# Substitutions in a minibinder for ClpS

The target is the ATP-dependent Clp protease adaptor ClpS from Sciscionella.

Target sequence: MVRLSLISDDVNASEAVAYALHRVFGWSEGIAASYARRAHADGSVELGSYPERGEAEELAARLLAFGMLARITPEEATDA

Starting binder sequence: DEDVDDLLRLLETGDIDELLELAKKLWKKAEKEAKENPSDDNEEAYFLAQSLYNRVKHLKKNGPDPETVEAIKAILKEFAKVLA

Predicted starting complex, target first:
């Protein structure tokens, strides 16, 4: 399991972050805006957990295409 | 298309002031087009151009770090798809 997190480095406006999340994950604009606000407030926000690193890497690459930085970290949870 | 090639060239040559000026012009052009002719493609172009400008501004302020350079290249690749 790996964790995908969005990193807020004060480069992108909150609306741009929300747009990227809406496009990459298909979240409603309201949900995406909530995540964008959390990322700005906390410096990062967890986007999800994935069984394969490749899945998280593809999502991170899609986020990067919108100018958003993401991090992939190992989770301690045991895979089935 | 030609604008994406110009941006990549400016990034490679390190002409950061020219890169920033062109990115700003493209952002304002995309903003106007999205307001005057709303569409999914024009909205995407607006946000890509905004992200591009902001990443180039970061590059100028802080110097060329690998993450920022990679982000600029990725944005430009996606921008080229929207314009195609």
């Amino acid at each position: 399991m790996v964790r995908l997190s969005l990193i807020s480095d004060d480069v992108n406006a909150s609306e741009a972050v929300a747009y990227a999340l809406h496009r990459v994950f298909g979240w409603s604009e309201g949900i995406a805006a909530s995540y964008a606000r959390r990322a700005h407030a906390d410096g990062s926000v967890e986007l999800g957990s994935y069984p394969e690193r490749g899945e998280a890497e593809e999502l991170a690459a899609r986020l990067l295409a919108f100018g958003m930085l993401a991090r992939i970290t190992p989770e301690e949870a045991t895979d089935a | 298309d030609e604008d994406v090639d110009d941006l990549l060239r400016l990034l490679e040559t390190g002409d950061i002031d020219e890169l920033l000026e062109l990115a700003k012009k493209l952002w304002k052009k995309a903003e106007k087009e999205a307001k005057e002719n709303p569409s999914d493609d024009n909205e995407e172009a607006y946000f890509l151009a905004q992200s591009l400008y902001n990443r180039v501004k970061h590059l100028k302020k802080n110097g060329p770090d690998p993450e920022t350079v990679e982000a600029i290249k990725a944005i430009l690749k996606e921008f080229a798809k929207v314009l195609a």

Every structure described here, and every gain, loss or tie, is a computational prediction rather than a measurement.

## Binder helix 4 and the target surface around it

Q: Round 1 makes the substitution E78N in helix 4 of the starting binder, the first parent. How does it fare?

A: It scores above the parent and is carried forward. Binder Glu78 rests against target Ala65, whereas Asn78 keeps that contact and adds a hydrogen bond to the Ala65 backbone. A shorter, neutral amide plausibly suits this backbone better than a carboxylate. Elsewhere, binder Glu44 gains packing and a hydrogen bond with target Tyr19, which may also contribute.

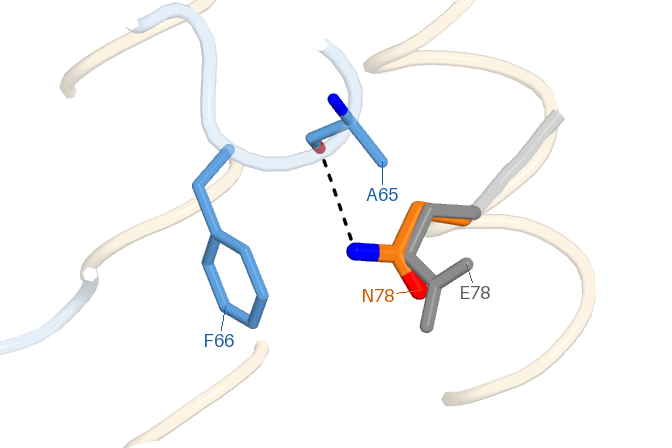
E78N beside target Ala65 and Phe66, with the old side chain gray, the new one orange and target residues blue. Each close-up shows one of several predicted models, with close polar atoms joined by dashes; the text counts only contacts that most of the models share.

Q: What follows from I75V, a turn earlier in helix 4, in round 2?

A: The variant scores level with the parent, which stays. Binder Ile75 lies against target Gly67, while the smaller Val75 meets target Phe66. Exchanging one nonpolar contact for another appears to be an even trade.

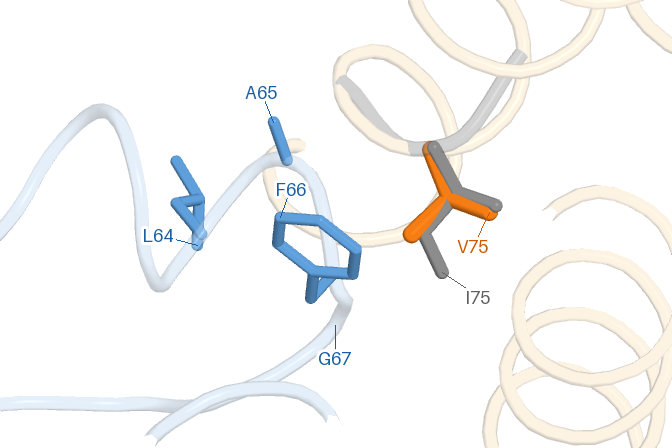
I75V with target Leu64, Ala65, Phe66 and Gly67.

Q: Round 3 changes helices 3 and 4 together with D40T/E44D/I75S. What is the result?

A: It scores below the parent. Binder position 40 only grazes the target with either side chain, and Asp44 retains the interactions of Glu44 with target Tyr19, Arg23 and Phe66. Binder Ser75 replaces packing against target Gly67 with a hydrogen bond to its backbone. Lost nonpolar surface could be the cost, but no substitution is tested separately.

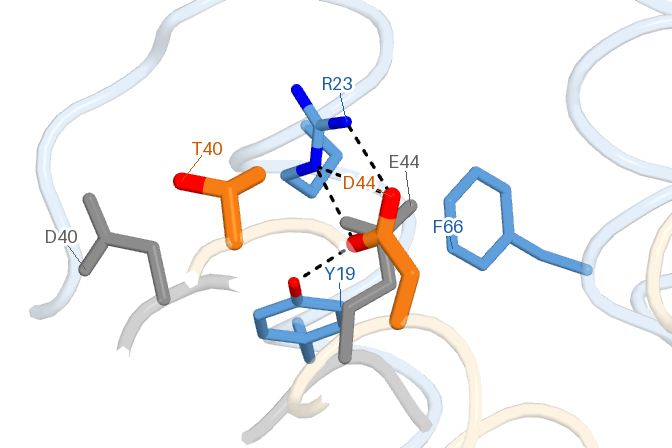
E44D and D40T with target Tyr19, Arg23 and Phe66.

Q: How does N54G/A71Y/A74D, on the same two helices, compare in round 4?

A: This variant scores far below the parent. Binder Asn54 had touched target Val11, and Ala71 and Ala74 had sat against target Leu64. The variant cannot be placed reliably on the target, so its contacts are unknown. Glycine may loosen the helix, tyrosine may crowd the interface, and aspartate would put a charge beside a hydrophobic side chain.

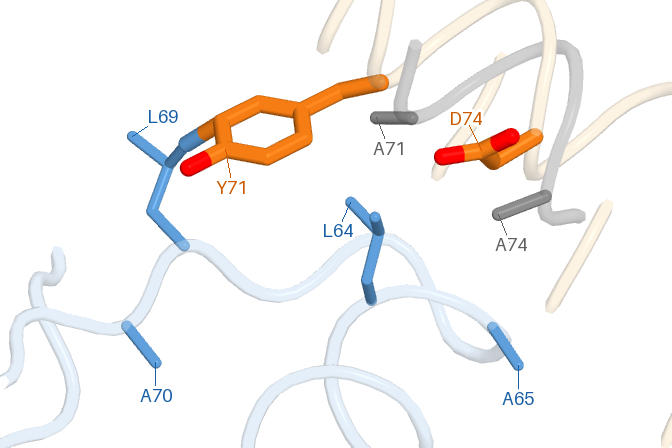
A71Y and A74D with target Leu64, Ala65, Leu69 and Ala70.

Q: Round 5 makes only A71V, in helix 4. Where does it land?

A: It scores about even with the parent and is not kept. Binder Val71 preserves alanine's contact with target Leu64 and also reaches Gly67, while binder Arg55 loses its packing against target Leu69. There seems to be room for a modestly larger side chain, without a net benefit here.

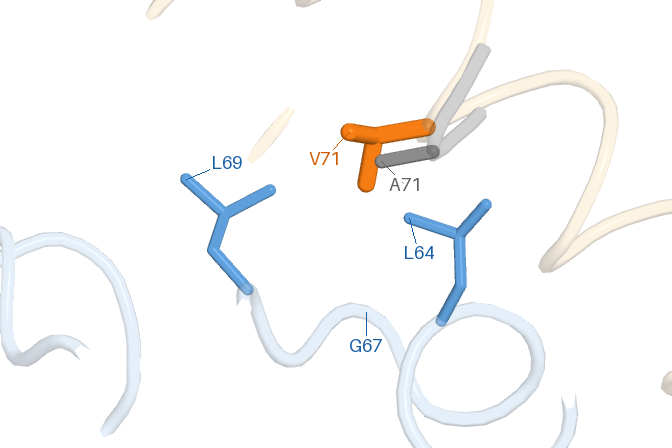
A71V with target Leu64, Gly67 and Leu69.

## Binder helix 3, from target Asp9 to Phe66

Q: Round 6 combines two helix 3 substitutions with one in helix 4, L48R/R55E/A74L. What happens?

A: The design scores far below the parent, and no dependable binding arrangement emerges. In the parent, binder Arg55 forms a salt bridge with target Asp9, hydrogen-bonds to the Gly67 backbone and lies against Val11 and Leu69. Glutamate there would probably repel Asp9. Binder Arg48 would also bring charge to target Phe66, and Leu74 bulk to target Leu64, so the cause may be shared.

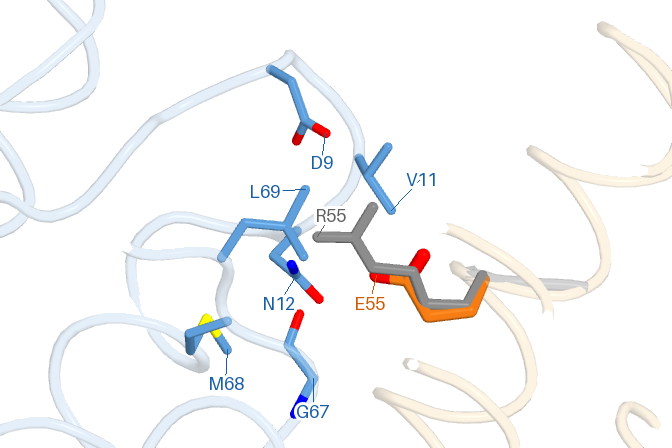
R55E overlaid on the parent's pose, with target Asp9, Val11, Asn12, Gly67, Met68 and Leu69.

Q: What does E43L/N54V/A74W, again spanning helices 3 and 4, do in round 7?

A: It scores far below the parent. The original binder residues, Glu43, Asn54 and Ala74, touch target Tyr19, Val11 and Leu64 respectively, but the new complex is too uncertain to read. Tryptophan may not fit where alanine does. Every variant enlarging position 74 fares badly, although each carries other substitutions.

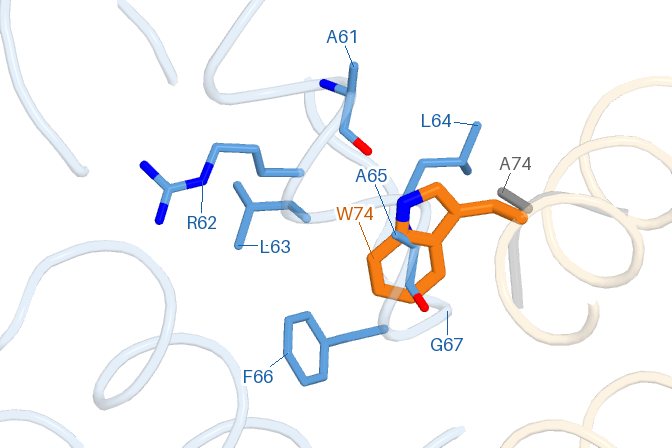
A74W overlaid on the parent's pose, with the target stretch from Ala61 to Gly67.

Q: Round 8 stays within helix 3 with E43K/E44D/F47H. How does it score?

A: Below the parent. Binder Lys43 still touches target Tyr19, and binder Asp44 keeps its links to Tyr19 and Arg23 but loses Phe66. Binder Phe47 had covered target Glu15, Ala16 and Tyr19, whereas the smaller, more polar His47 reaches only Tyr19. Reduced packing is a reasonable explanation, though it cannot be assigned to one substitution.

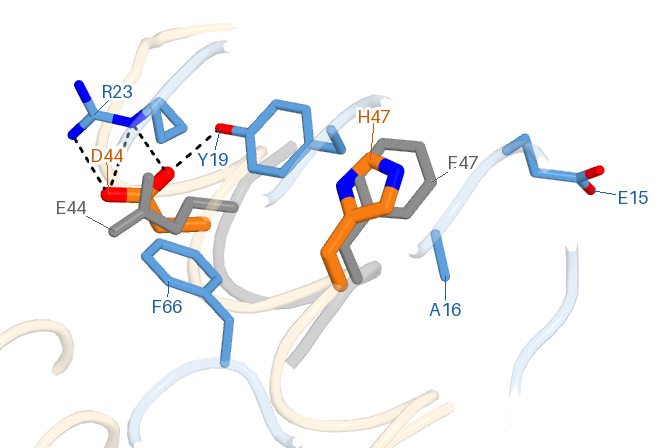
E44D and F47H with target Glu15, Ala16, Tyr19, Arg23 and Phe66.

Q: In round 9, L48Y places an aromatic ring in helix 3. What is its effect?

A: The variant scores below the parent. Binder Leu48 sits against target Phe66, and Tyr48 touches both Phe66 and Ala65. However, binder Glu44 loses its hydrogen bond to target Tyr19 and its contact with Phe66, and binder Asn78 loses its bond to the Ala65 backbone. The larger ring seems to disturb its neighbours more than its added contact repays.

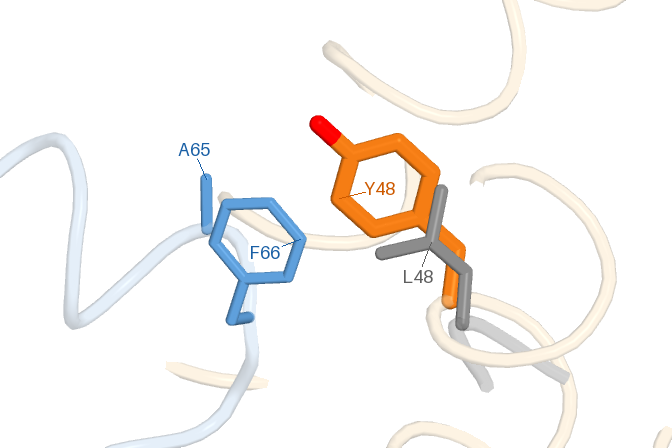
L48Y with target Ala65 and Phe66.

Q: How does E44F/F47L/I75T, in helices 3 and 4, fare in round 10?

A: It scores far below the parent, with no trustworthy placement on the target. Phenylalanine cannot reproduce the salt bridge from binder Glu44 to target Arg23, or its side-chain hydrogen bond to Tyr19. The binder also gives up the Phe47 ring and the Ile75 side chain that met target Gly67. Any of these losses could matter.

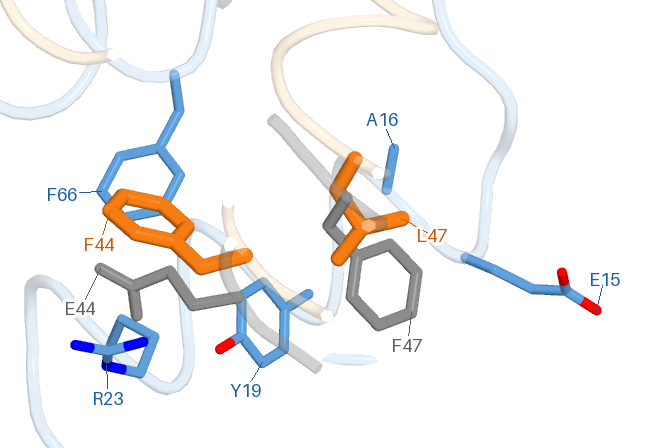
E44F and F47L with target Glu15, Ala16, Tyr19, Arg23 and Phe66.

Q: Round 11 reverses a charge in helix 3 with E43R. What comes of it?

A: The design scores on a par with the parent, which is retained. Like glutamate, binder Arg43 leans on target Tyr19, and it adds a salt bridge to target Glu29. The added pair brings no clear gain, perhaps because water competes well for both charges.

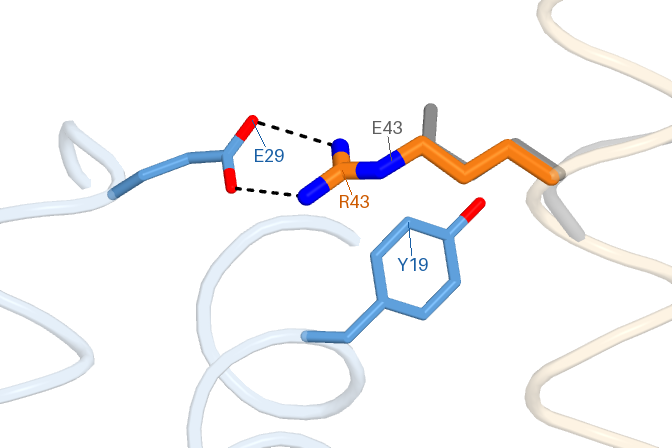
E43R with target Tyr19 and Glu29.

Q: Round 12 applies E43R/S51I/I75V across helices 3 and 4. How does the combination compare?

A: It scores above the parent, and all three substitutions join Asn78 in the new parent. Binder Ser51 had hydrogen-bonded to the backbone of target Phe66; Ile51 instead nestles among target Asn12, Ala16, Phe66 and Met68. Binder Arg43 again pairs with target Glu29, and Val75 again meets target Phe66. Since E43R and I75V are each neutral alone, filling this largely nonpolar site is the likeliest explanation, but S51I is never tested alone and the substitutions may cooperate.

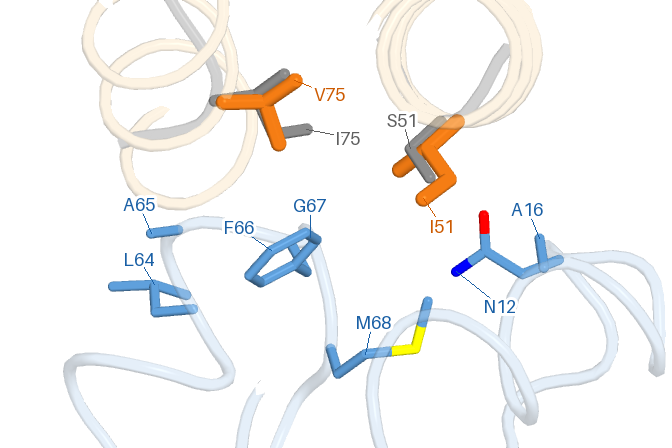
S51I and I75V with target Asn12, Ala16 and Leu64 through Met68.

## The target loops at Val11 and Leu69, and the binder's periphery

Q: What does H58L, farther along helix 3, do in round 13?

A: It scores below the parent. Binder His58 and Leu58 both contact target Val11, so the contacts do not explain the drop. A hydrophobic neighbour evidently does not guarantee that a more hydrophobic side chain will help.

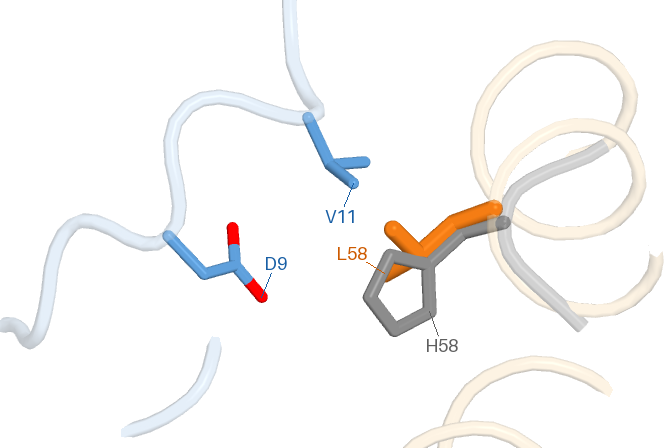
H58L with target Asp9 and Val11.

Q: Round 14 alters helices 2 and 4 with W27F/E67T/A71V. What is the outcome?

A: The variant scores above the parent and replaces it. Binder Ala71 had only brushed target Leu64, Gly67 and Leu69, and Val71 now sits firmly against them. Binder Thr67 touches Leu69 as Glu67 did, while position 27 makes no lasting target contact before or after. Some packing disappears: binder Ile51 with target Asn12, Arg55 with Leu69, and Val75 with Phe66. A closer fit at position 71 may help, but A71V alone is neutral in round 5, so the gain belongs to the set.

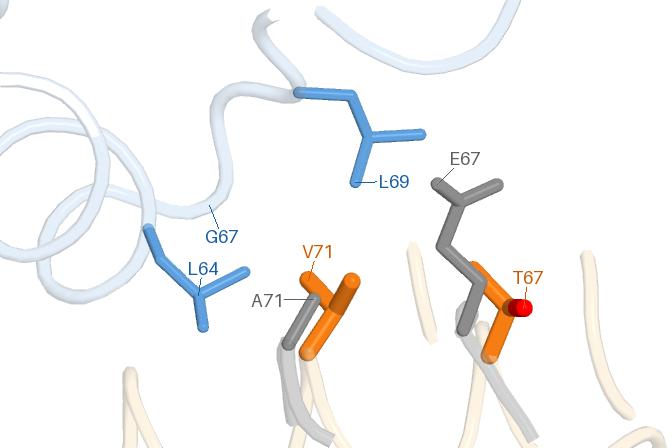
A71V and E67T with target Leu64, Gly67 and Leu69.

Q: Round 15 introduces E2P in the loop at the binder's N-terminus. Where does it stand?

A: It scores roughly level with the parent and is not adopted. Neither Glu2 nor Pro2 engages the target consistently, and a loop at the chain's end probably accommodates proline easily.

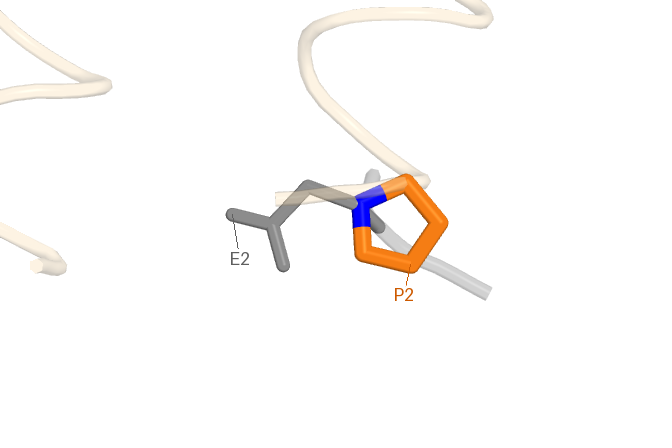
E2P, with no target residue near enough to be drawn.

Q: How does R55Q/V75T/N78R, in helices 3 and 4, perform in round 16?

A: It scores far below the parent. Binder Gln55 keeps the contact with target Val11 and hydrogen-bonds to Asn12, but lacks arginine's links to Asp9 and the Gly67 backbone. Binder Arg78 lies against target Ala65 and Phe66, losing the backbone hydrogen bond and bringing positive charge near target Arg23. Binder Thr75 bonds to the Ala65 backbone where Val75 only skimmed the surface, and Val71 loses target Leu64. Poorer charge pairing is a plausible cause, though the effects are not separated.

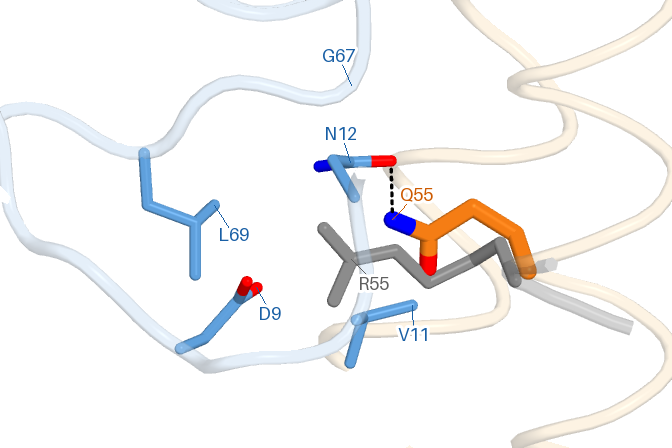
R55Q with target Asp9, Val11, Asn12, Gly67 and Leu69.

Q: Round 17 makes N54W in helix 3. What results?

A: The design scores below the parent. In this parent, binder Asn54 only grazes target Val11 and Ala13, and Trp54 merely brushes Val11. The contacts say little, but a large ring may be left exposed with nothing to cover it.

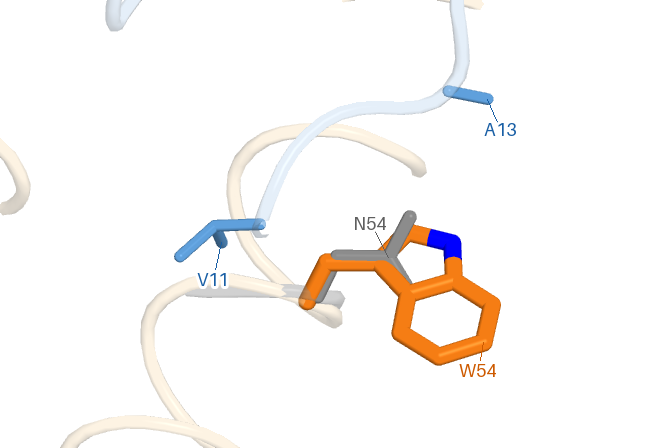
N54W with target Val11 and Ala13.

Q: Round 18 changes helix 3 and a binder loop with D41K/N54P/D65T. How does it fare?

A: It scores far below the parent. Binder positions 41 and 65 have no stable target contact in either design, and Pro54 hardly reaches target Val11. Farther off, binder Arg43 loses target Tyr19 and Glu29, and Glu44 loses its packing against Tyr19, while Phe47 gains target Phe66 and Arg55 a hydrogen bond to target Asn12. Proline may distort helix 3, though the other substitutions could also drive these shifts.

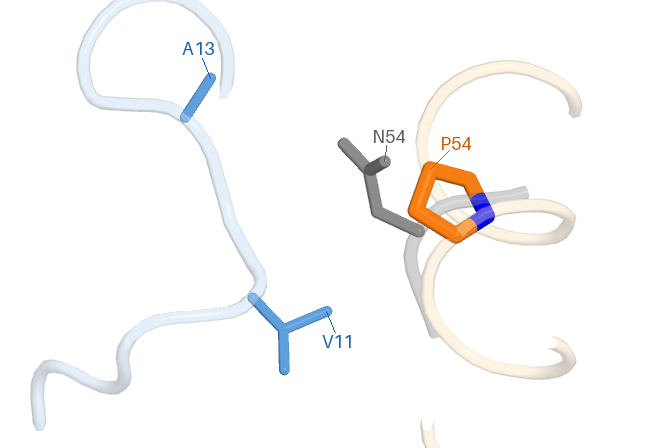
N54P with target Val11 and Ala13.

## The whole interface

The best design comes from round 14, carries W27F/E43R/S51I/E67T/A71V/I75V/E78N and scores far above the starting binder, with a confidently predicted interface.

Final binder sequence: DEDVDDLLRLLETGDIDELLELAKKLFKKAEKEAKENPSDDNREAYFLAQILYNRVKHLKKNGPDPTTVEVIKAVLKNFAKVLA

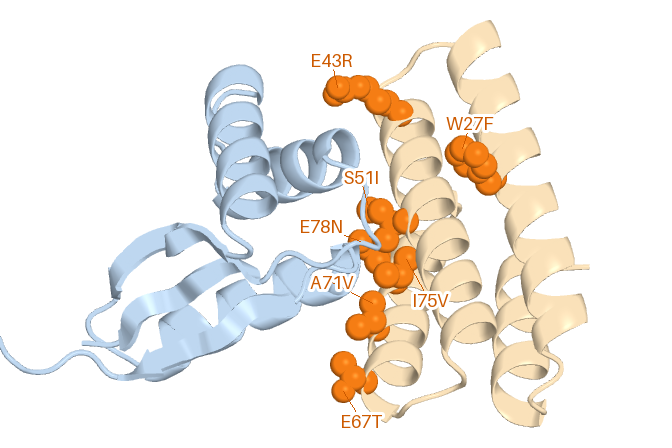
The final complex, with the target pale blue, the binder pale orange and side chains that differ from the start as orange spheres.

On binder helix 3, the predictions favor a hydrophobic centre: aromatic Phe47 over target Glu15, Ala16 and Tyr19, aliphatic Leu48 against target Phe66, and branched Ile51 among target Ala16, Phe66 and Met68. Complementary charges flank it, with binder Glu44 facing target Arg23 and binder Arg55 facing target Asp9. Arg43 is compatible but neutral alone, and histidine is preferred to leucine at position 58.

On helix 4, they favor compact side chains along the target stretch from Leu64 to Leu69: binder Thr67, Val71 and Ala74 for packing, and neutral Asn78 for a hydrogen bond to the target backbone.

They disfavor tyrosine at binder position 48 and tryptophan at 54. On the weaker evidence of combined substitutions, they also argue against replacing Phe47 or Arg55, removing the acid at 44, enlarging Ala74, placing a positive charge at 78, or putting glycine or proline at 54.